# A nanobody against the helical face of a phosphohistidine phosphatase

The binder covered a mostly helical surface of a phosphohistidine phosphatase from Pseudomonadota, where charged and polar side chains lay beside exposed hydrophobic ones, with loops around the edges.

Target sequence: MPTSLYFLRHATAQDRTLPMPDAERALTEKGLGQARAVARFCERQGLLPQRLLSSPLVRAVETATQFSHRLPDCPMPQIVDWLRLGTPTPEALAHLRDSIDADPATDSLWMVGHEPDLSDLISRLLGSPHPIVRIKKASLTCITVEPRSPQPGQLLWSVPCALMG

Starting nanobody (VHH): EVQLLESGGGEVQPGGSLRLSCAASGFTFIVFLASWYRQAPGKQREWVSTIYRSGITDYAESVKGRFTISRDNAKNTLYLQMSSLRAEDTAVYYCARIYFEKYGSPPSLFTVWGQGTLVTVKP

Computed backbone of the complex, before any changes:
Amino acid sequence: MPTSLYFLRHATAQDRTLPMPDAERALTEKGLGQARAVARFCERQGLLPQRLLSSPLVRAVETATQFSHRLPDCPMPQIVDWLRLGTPTPEALAHLRDSIDADPATDSLWMVGHEPDLSDLISRLLGSPHPIVRIKKASLTCITVEPRSPQPGQLLWSVPCALMG
Amino acid sequence: EVQLLESGGGEVQPGGSLRLSCAASGFTFIVFLASWYRQAPGKQREWVSTIYRSGITDYAESVKGRFTISRDNAKNTLYLQMSSLRAEDTAVYYCARIYFEKYGSPPSLFTVWGQGTLVTVKP
Repeated sequence: MPTSLYFLRHATAQDRTLPMPDAERALTEKGLGQARAVARFCERQGLLPQRLLSSPLVRAVETATQFSHRLPDCPMPQIVDWLRLGTPTPEALAHLRDSIDADPATDSLWMVGHEPDLSDLISRLLGSPHPIVRIKKASLTCITVEPRSPQPGQLLWSVPCALMG
Repeated sequence: EVQLLESGGGEVQPGGSLRLSCAASGFTFIVFLASWYRQAPGKQREWVSTIYRSGITDYAESVKGRFTISRDNAKNTLYLQMSSLRAEDTAVYYCARIYFEKYGSPPSLFTVWGQGTLVTVKP
């Protein structure tokens, strides 16, 4: 049975020039608005997470939180360390497989993460050893995979926030 | 260990007001964001309001204009000012705080929940 994987890149965060640790950069007002726009898009399209995972970084948790609050019946985000910026792609793939296998009733999984990690992960899931996609802030990407098959997954669509209407 | 205690619930007539408080005690981590949720009998818990680290506030449509979230960092306390209360606001209200464990390996966020405080709006 194929599994649908949804990748949401965190929305616009505070400027890197501010004197703060990178992990603590929060969403701007623009970023919170982007997360709300993604939620409205998902509501109009009938897209609802069964499970929503997030990187532990502030900007990812805030994106996931605002998204979940603005999408009716969306579950609360579950924070997972392996979505943290800088996780090696083979390690992220192993954790992703474990997450799919942990609940055999799950036919979709949603993840909030970072660049370049999402581009690397998605490219590997699509069968490429090199980056073949570019993931914009607050964009939503859907791919399908066969969890027990060696075949590459398939890209169904990717929508930047500006086109979500 | 961080513990959250909600207070300020009770019975009120329609149109009345209440102020809920959520006080934190124990070892204090950096507060990242805080939210109020509520759960009516026989219903799923629903989001009410959030105050983000930046101070930006947000509200569910059902309470916007009637409820105000605020915090007092010096007292380590979160508030929910409720006005123009309606029967459908009857629920157990929970606070949740997301804390940043800065010195973890790796640093991480974690959520702490309060035990809840009952608000009853009489018909």

All structures and binding outcomes here are computational predictions, and none was measured. Residues are numbered sequentially along each chain, not by an antibody scheme.

At the start, CDR2 lay across target Leu32, Glu62, Gln66 and Arg70, framework residues met target His69, and CDR3 reached the area around target Pro56. Each step made one or more swaps in the best design so far, called the reference.

## CDR3 and the target's loops

Step 1, Pro107Glu + Leu109Pro, greatly increased predicted affinity and became the reference. Binder Pro107 had made a backbone hydrogen bond to target Arg84, whereas Glu107 had no stable partner at this stage. Pro109 kept the leucine's contact with target Pro56 and exchanged Val61 for Ile79. Binder Pro106 also left target Arg84, and binder Arg53 gained target Val58. Moving a rigid proline may have set the loop in a better shape, but neither swap was tested alone.

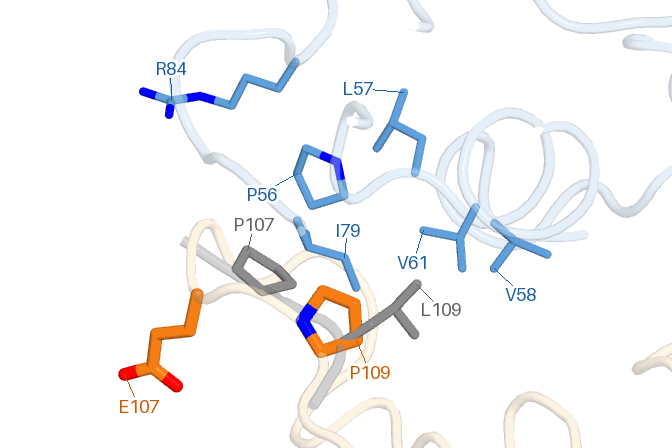
Pro107Glu + Leu109Pro, with old side chains in gray, new ones in orange and target residues, including Pro56, Val61, Ile79 and Arg84, in blue. In every panel, a dashed line is a polar contact in that particular model; the text goes by what most predictions agree on, which may be fewer bonds.

## CDR2 and its neighbors on the central helices

In step 2, Ile56Met + Phe100Val left predicted affinity about the same, and the reference stayed. Methionine kept the isoleucine's contacts with target Glu29 and Leu32 and added Thr28, while the smaller Val100 lost the phenylalanine's contact with target Glu24. Both swaps may have been neutral, or a gain may have offset a loss.

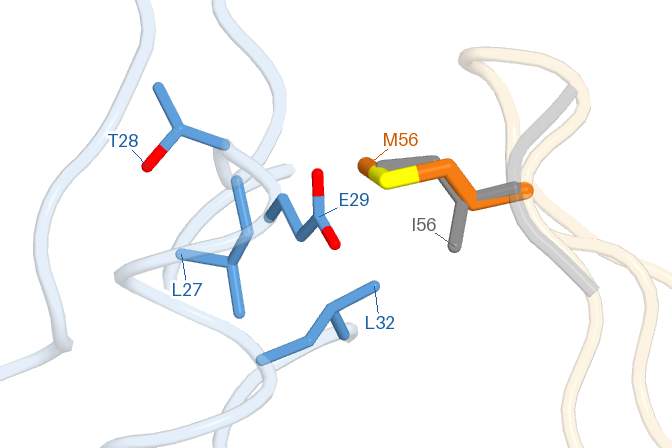
Ile56Met beside target Thr28, Glu29 and Leu32.

Tyr52His, in step 3, was predicted to be very harmful and was dropped. The tyrosine had rested against target Leu32 and Glu62 and hydrogen-bonded to Gln66. Histidine retained Leu32 but bonded to Glu62, and binder contacts with target Val58, Met76 and Ile79 disappeared elsewhere. The shorter ring probably could not span the distance to Gln66, and its new hydrogen bond did not compensate.

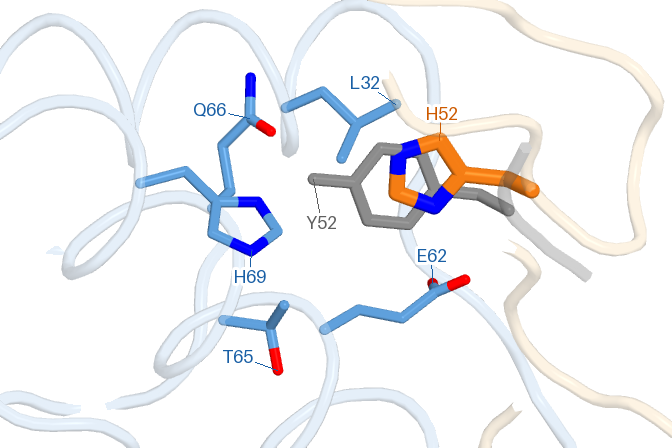
Tyr52His among target Leu32, Glu62 and Gln66.

Step 4 made Leu33Val + Ser54Gly, and predicted affinity decreased, so neither was kept. In CDR1, Leu33 had reached target Glu62 and Thr65, but the shorter valine reached only Glu62. Binder Ser54 had grazed target Ala26 and Leu27, and glycine grazed Ala26 alone. Lost packing or a more flexible CDR2 could have been responsible.

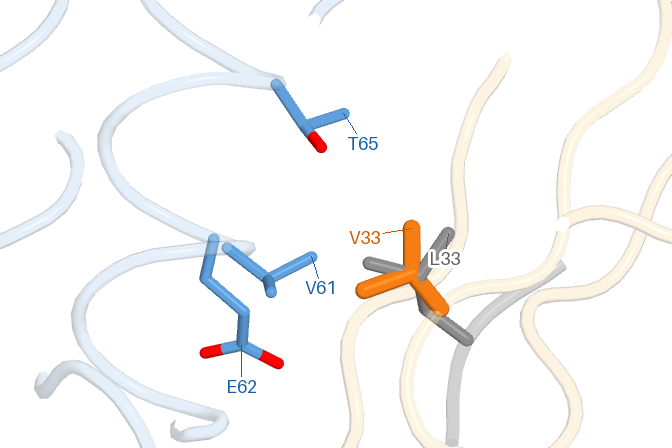
Leu33Val near target Val61, Glu62 and Thr65.

With Arg53Ser in step 5, predicted affinity increased, and the variant became the reference. Arginine had lain against target Glu24 and Val58, forming a salt bridge with the former. Serine gave these up, kept the backbone hydrogen bond to target Glu62 and added another through its hydroxyl. An exposed salt bridge often contributes little, and this one may not have repaid the cost of fitting a long, flexible side chain into the site.

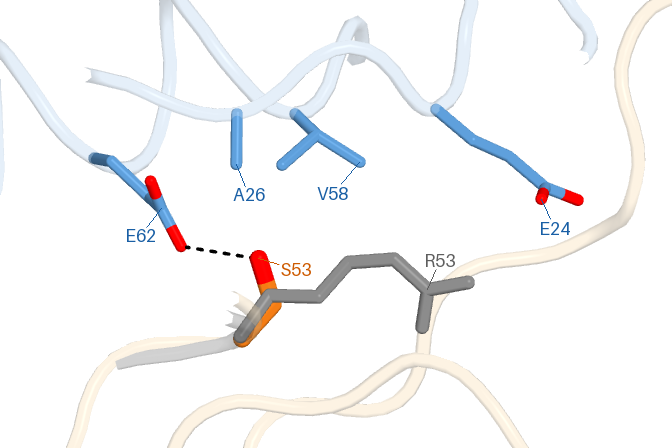
Arg53Ser with target Glu24, Val58 and Glu62.

Step 6, Asp58Ser + Phe100Tyr, was predicted to be harmful and was set aside. Binder Asp58 had formed a hydrogen bond with target Gln66 and a salt bridge with Arg70, and serine only brushed them. Binder Phe100 by now lay on target Val58 and Val61, of which tyrosine kept only Val58. Framework packing against target His69 and Arg70 also thinned. Either losing the charge or bringing a hydroxyl to a hydrophobic patch could explain the result.

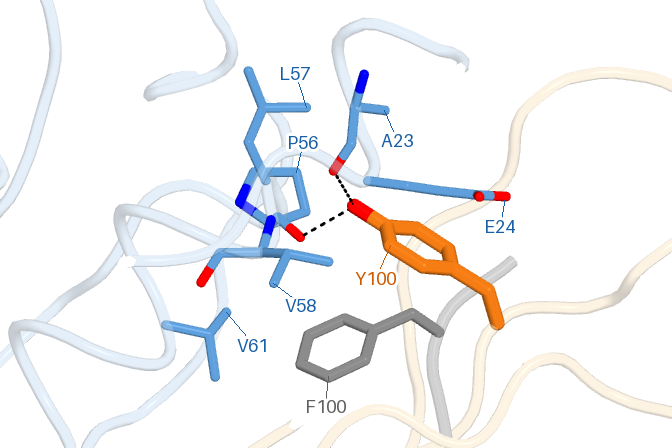
Phe100Tyr beside target Pro56, Leu57, Val58 and Val61.

Ile98Leu decreased predicted affinity in step 7 and was not retained. The CDR3 isoleucine had only skimmed target Val61 and Thr65, whereas leucine settled against Val61, and binder Pro106 gained a backbone hydrogen bond to target Arg84. These apparent gains did not explain the outcome.

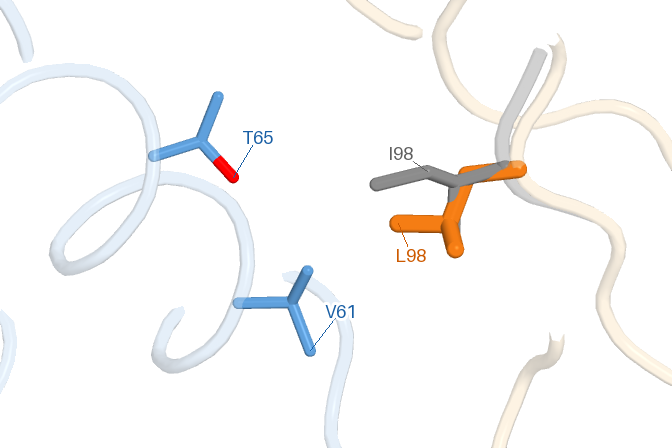
Ile98Leu next to target Val61 and Thr65.

Step 8 introduced Tyr52Glu, and predicted affinity decreased sharply, leaving the reference in place. The variant could not be placed reliably on the target, so its contacts were unknown. The swap removed the ring that had covered target Leu32 and Glu62 and the hydroxyl that had bonded to Gln66. In the old arrangement it would also have put a negative charge near Glu62, a plausible source of repulsion.

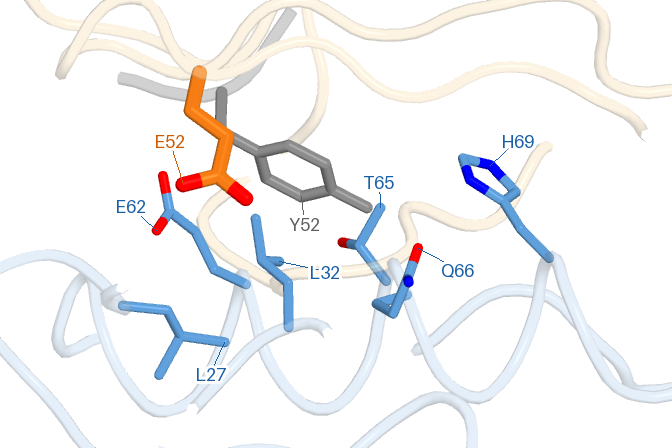
Tyr52Glu, laid onto the earlier design's pose, with target Leu32, Glu62 and Gln66.

## Aromatic residues at the periphery

Tyr103Trp, in step 9, was predicted to be harmless but brought no gain, so tyrosine stayed. It had rested on target Pro21 and Ala23, while tryptophan made only glancing contact with Pro21 and Glu24. Binder Leu33 picked up packing against target Glu62. This edge of the site seemed to accept either ring.

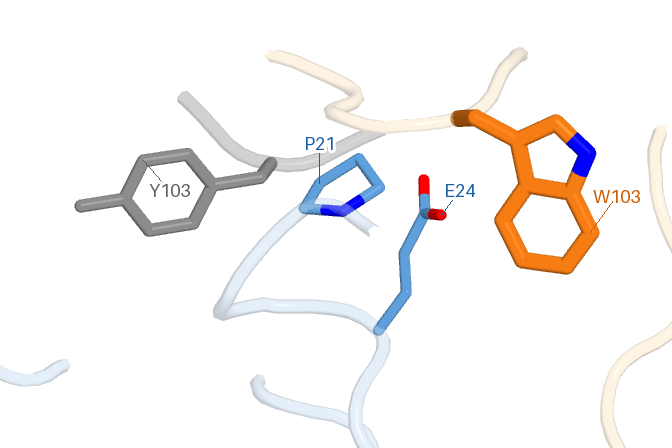
Tyr103Trp near target Pro21 and Glu24, with the old binder laid onto the new pose.

In step 10, Phe32Tyr was predicted to be helpful and was carried into the reference. Although this CDR1 position had touched the target in the starting design, neither ring now did so consistently. The only other change was the loss of a hydrogen bond from binder Ser108 to target Asp81, so the contacts offered no reason for the improvement.

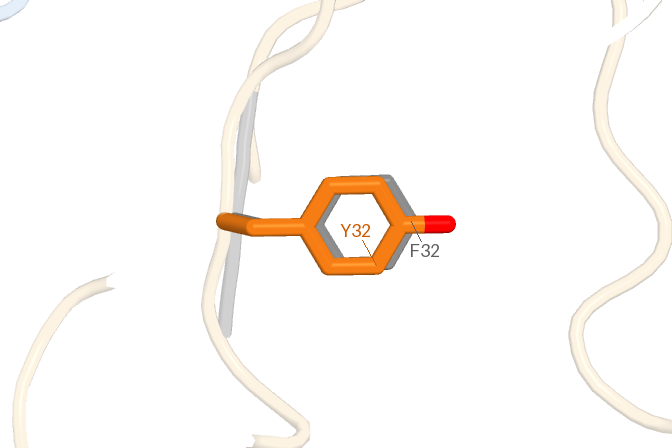
Phe32Tyr, with no target residue close enough to be drawn.

## Packing contacts of CDR3 and CDR2

Step 11 combined Phe100Pro + Glu107Ser, which decreased predicted affinity and was discarded. Proline held target Val58 but lost Val61. Binder Glu107, which in this reference lay along target Ala23 and Leu57, gave way to a serine without a lasting contact. Nearby packing was rearranged: binder Glu101 replaced Pro109 against target Pro56 and came close to the like-charged target Asp81. Reduced coverage and charge repulsion were both plausible causes, and the two swaps could not be separated.

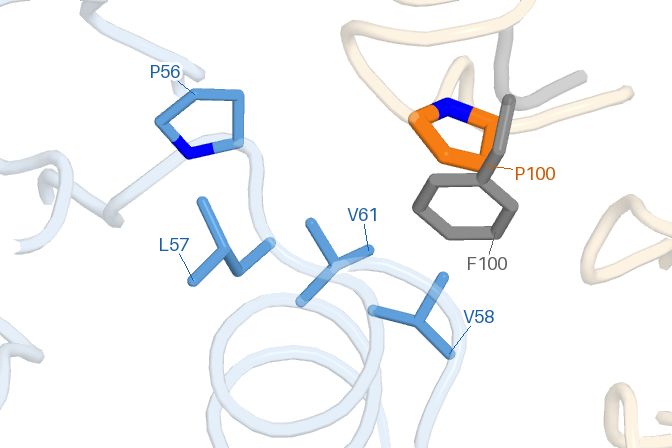
Phe100Pro with target Pro56, Leu57, Val58 and Val61.

Ile56Gly + Glu107Ser, in step 12, was predicted to be strongly harmful, and the reference stood. Binder Ile56 had covered target Thr28, Glu29 and Leu32, whereas glycine offered only a backbone hydrogen bond to Glu29. Ser107 left target Ala23 and Leu57 for faint contact with Asp81 and Arg84. Packing on target Glu24, Val61 and His69 also diminished, despite new contacts at Gln66 and Arg70. The steeper fall than in step 11, which shared Glu107Ser, suggested that bulk at position 56 mattered, though Ile56Gly was never tested alone.

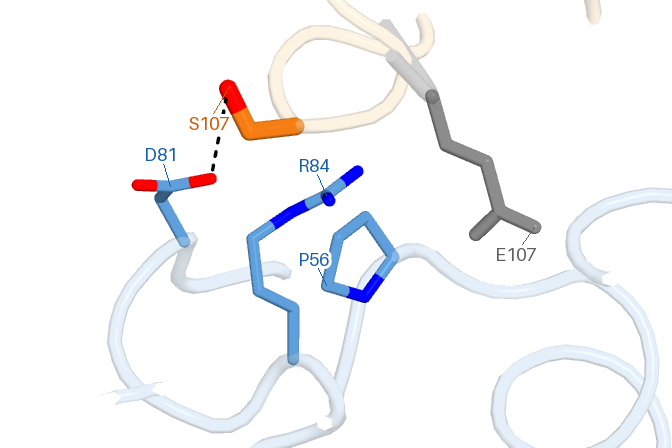
Glu107Ser near target Pro56, Asp81 and Arg84, with the old binder laid onto the new pose.

After Ser53Val in step 13, predicted affinity was essentially unchanged, and serine remained. Valine lost the side-chain hydrogen bond to target Glu62, preserved the backbone one and nestled against Ala26, Val58 and Glu62. The hydroxyl was therefore dispensable. Together with step 5, this suggested that a compact side chain suited the position, whether it offered a hydrogen bond or packing.

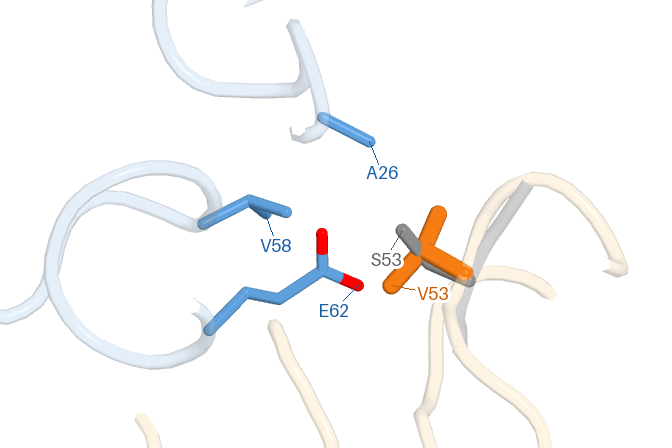
Ser53Val among target Ala26, Val58 and Glu62.

## Along the helix from target Val61 to Arg70

Step 14, Ser35Arg, caused a large decrease in predicted affinity and was rejected. The small CDR1 serine had lightly touched target His69, and no dependable binding arrangement emerged for the arginine variant. Binder Tyr37, Trp47 and Thr50 already surrounded that histidine, so there was probably no room for a long, charged side chain.

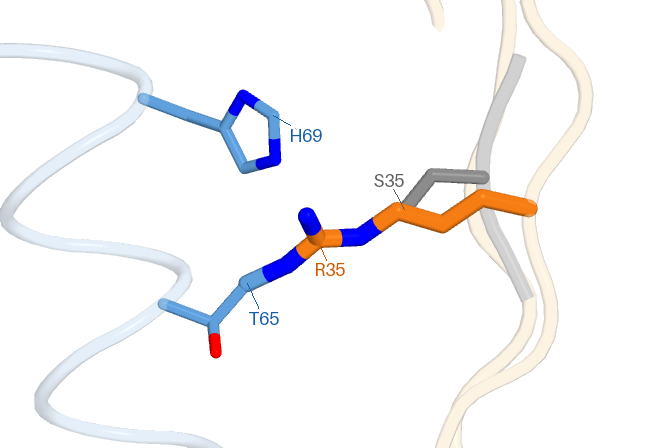
Ser35Arg beside target Thr65 and His69.

In step 15, Ile98Ala was predicted to be very harmful, and isoleucine was kept. In this reference it sat against target Val61, which alanine scarcely reached. The binder shifted on the target, and its Val31, Ile56 and Phe100 lost contact with target Glu24, Thr28 and Val61, respectively. Since leucine had also fared worse, both the size and the beta-branched shape of isoleucine may have helped to seat the binder.

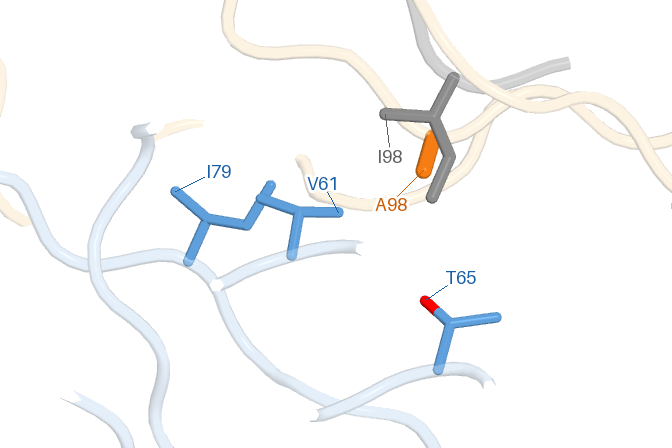
Ile98Ala with target Val61, Thr65 and Ile79.

Tyr59Asp, in step 16, was predicted to be harmless and did not displace the reference. Both residues hydrogen-bonded to target Arg70 through the backbone, which probably explained why such different side chains were tolerated. Binder Ser108 also regained its hydrogen bond to target Asp81.

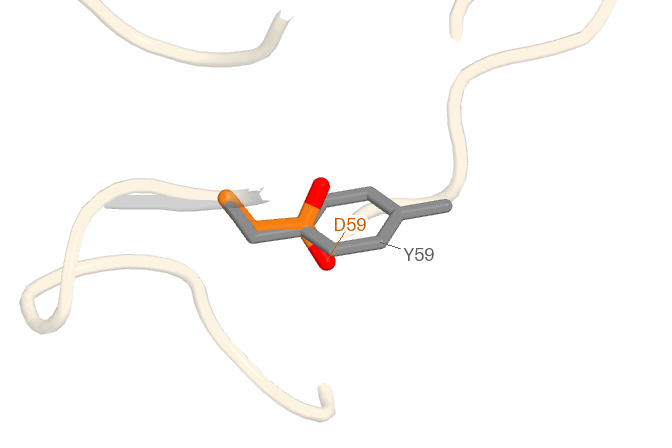
Tyr59Asp, with no target residue near enough to be shown.

## The interface as a whole

The best design was the reference from step 10, carrying Phe32Tyr + Arg53Ser + Pro107Glu + Leu109Pro. Its predicted affinity was far higher than that of the start, and its interface was modelled with confidence.

Best design: EVQLLESGGGEVQPGGSLRLSCAASGFTFIVYLASWYRQAPGKQREWVSTIYSSGITDYAESVKGRFTISRDNAKNTLYLQMSSLRAEDTAVYYCARIYFEKYGSPESPFTVWGQGTLVTVKP

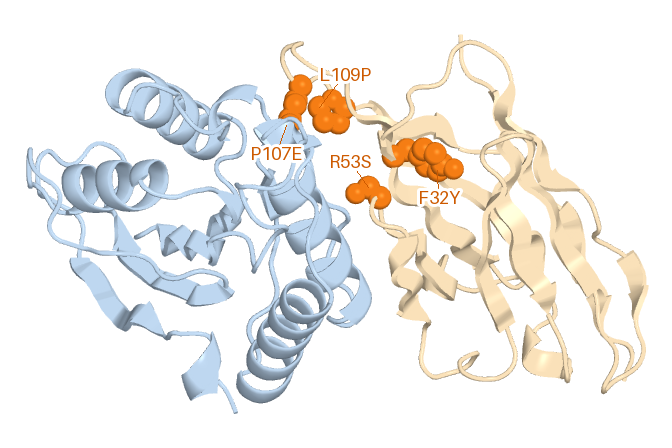
The whole final complex, with the target in pale blue, the binder in pale orange and side chains that differ from the start as orange spheres.

The predictions favored a binder anchored by CDR2. It had tyrosine at 52 to span target Leu32, Glu62 and Gln66, and a compact serine or valine at 53. Paired swaps also pointed, less directly, to a sizeable hydrophobic residue at 56 and to aspartate at 58, facing target Gln66 and Arg70. Binder Tyr37, Trp47 and Thr50 held target His69, though they were never varied.

In CDR3, the preferred combination placed Ile98 and Phe100 on the hydrophobic patch at target Val58 and Val61, Glu107 along Ala23 and Leu57, and Pro109 against Pro56 and Ile79. Tyrosine was favored at binder position 32 for reasons the contacts did not reveal, while 59 and 103 tolerated the replacements tried. The predictions argued against histidine or glutamate at 52, arginine at 35 or 53, and leucine or alanine at 98, and more tentatively against trimming the side chains at 33, 56 and 58.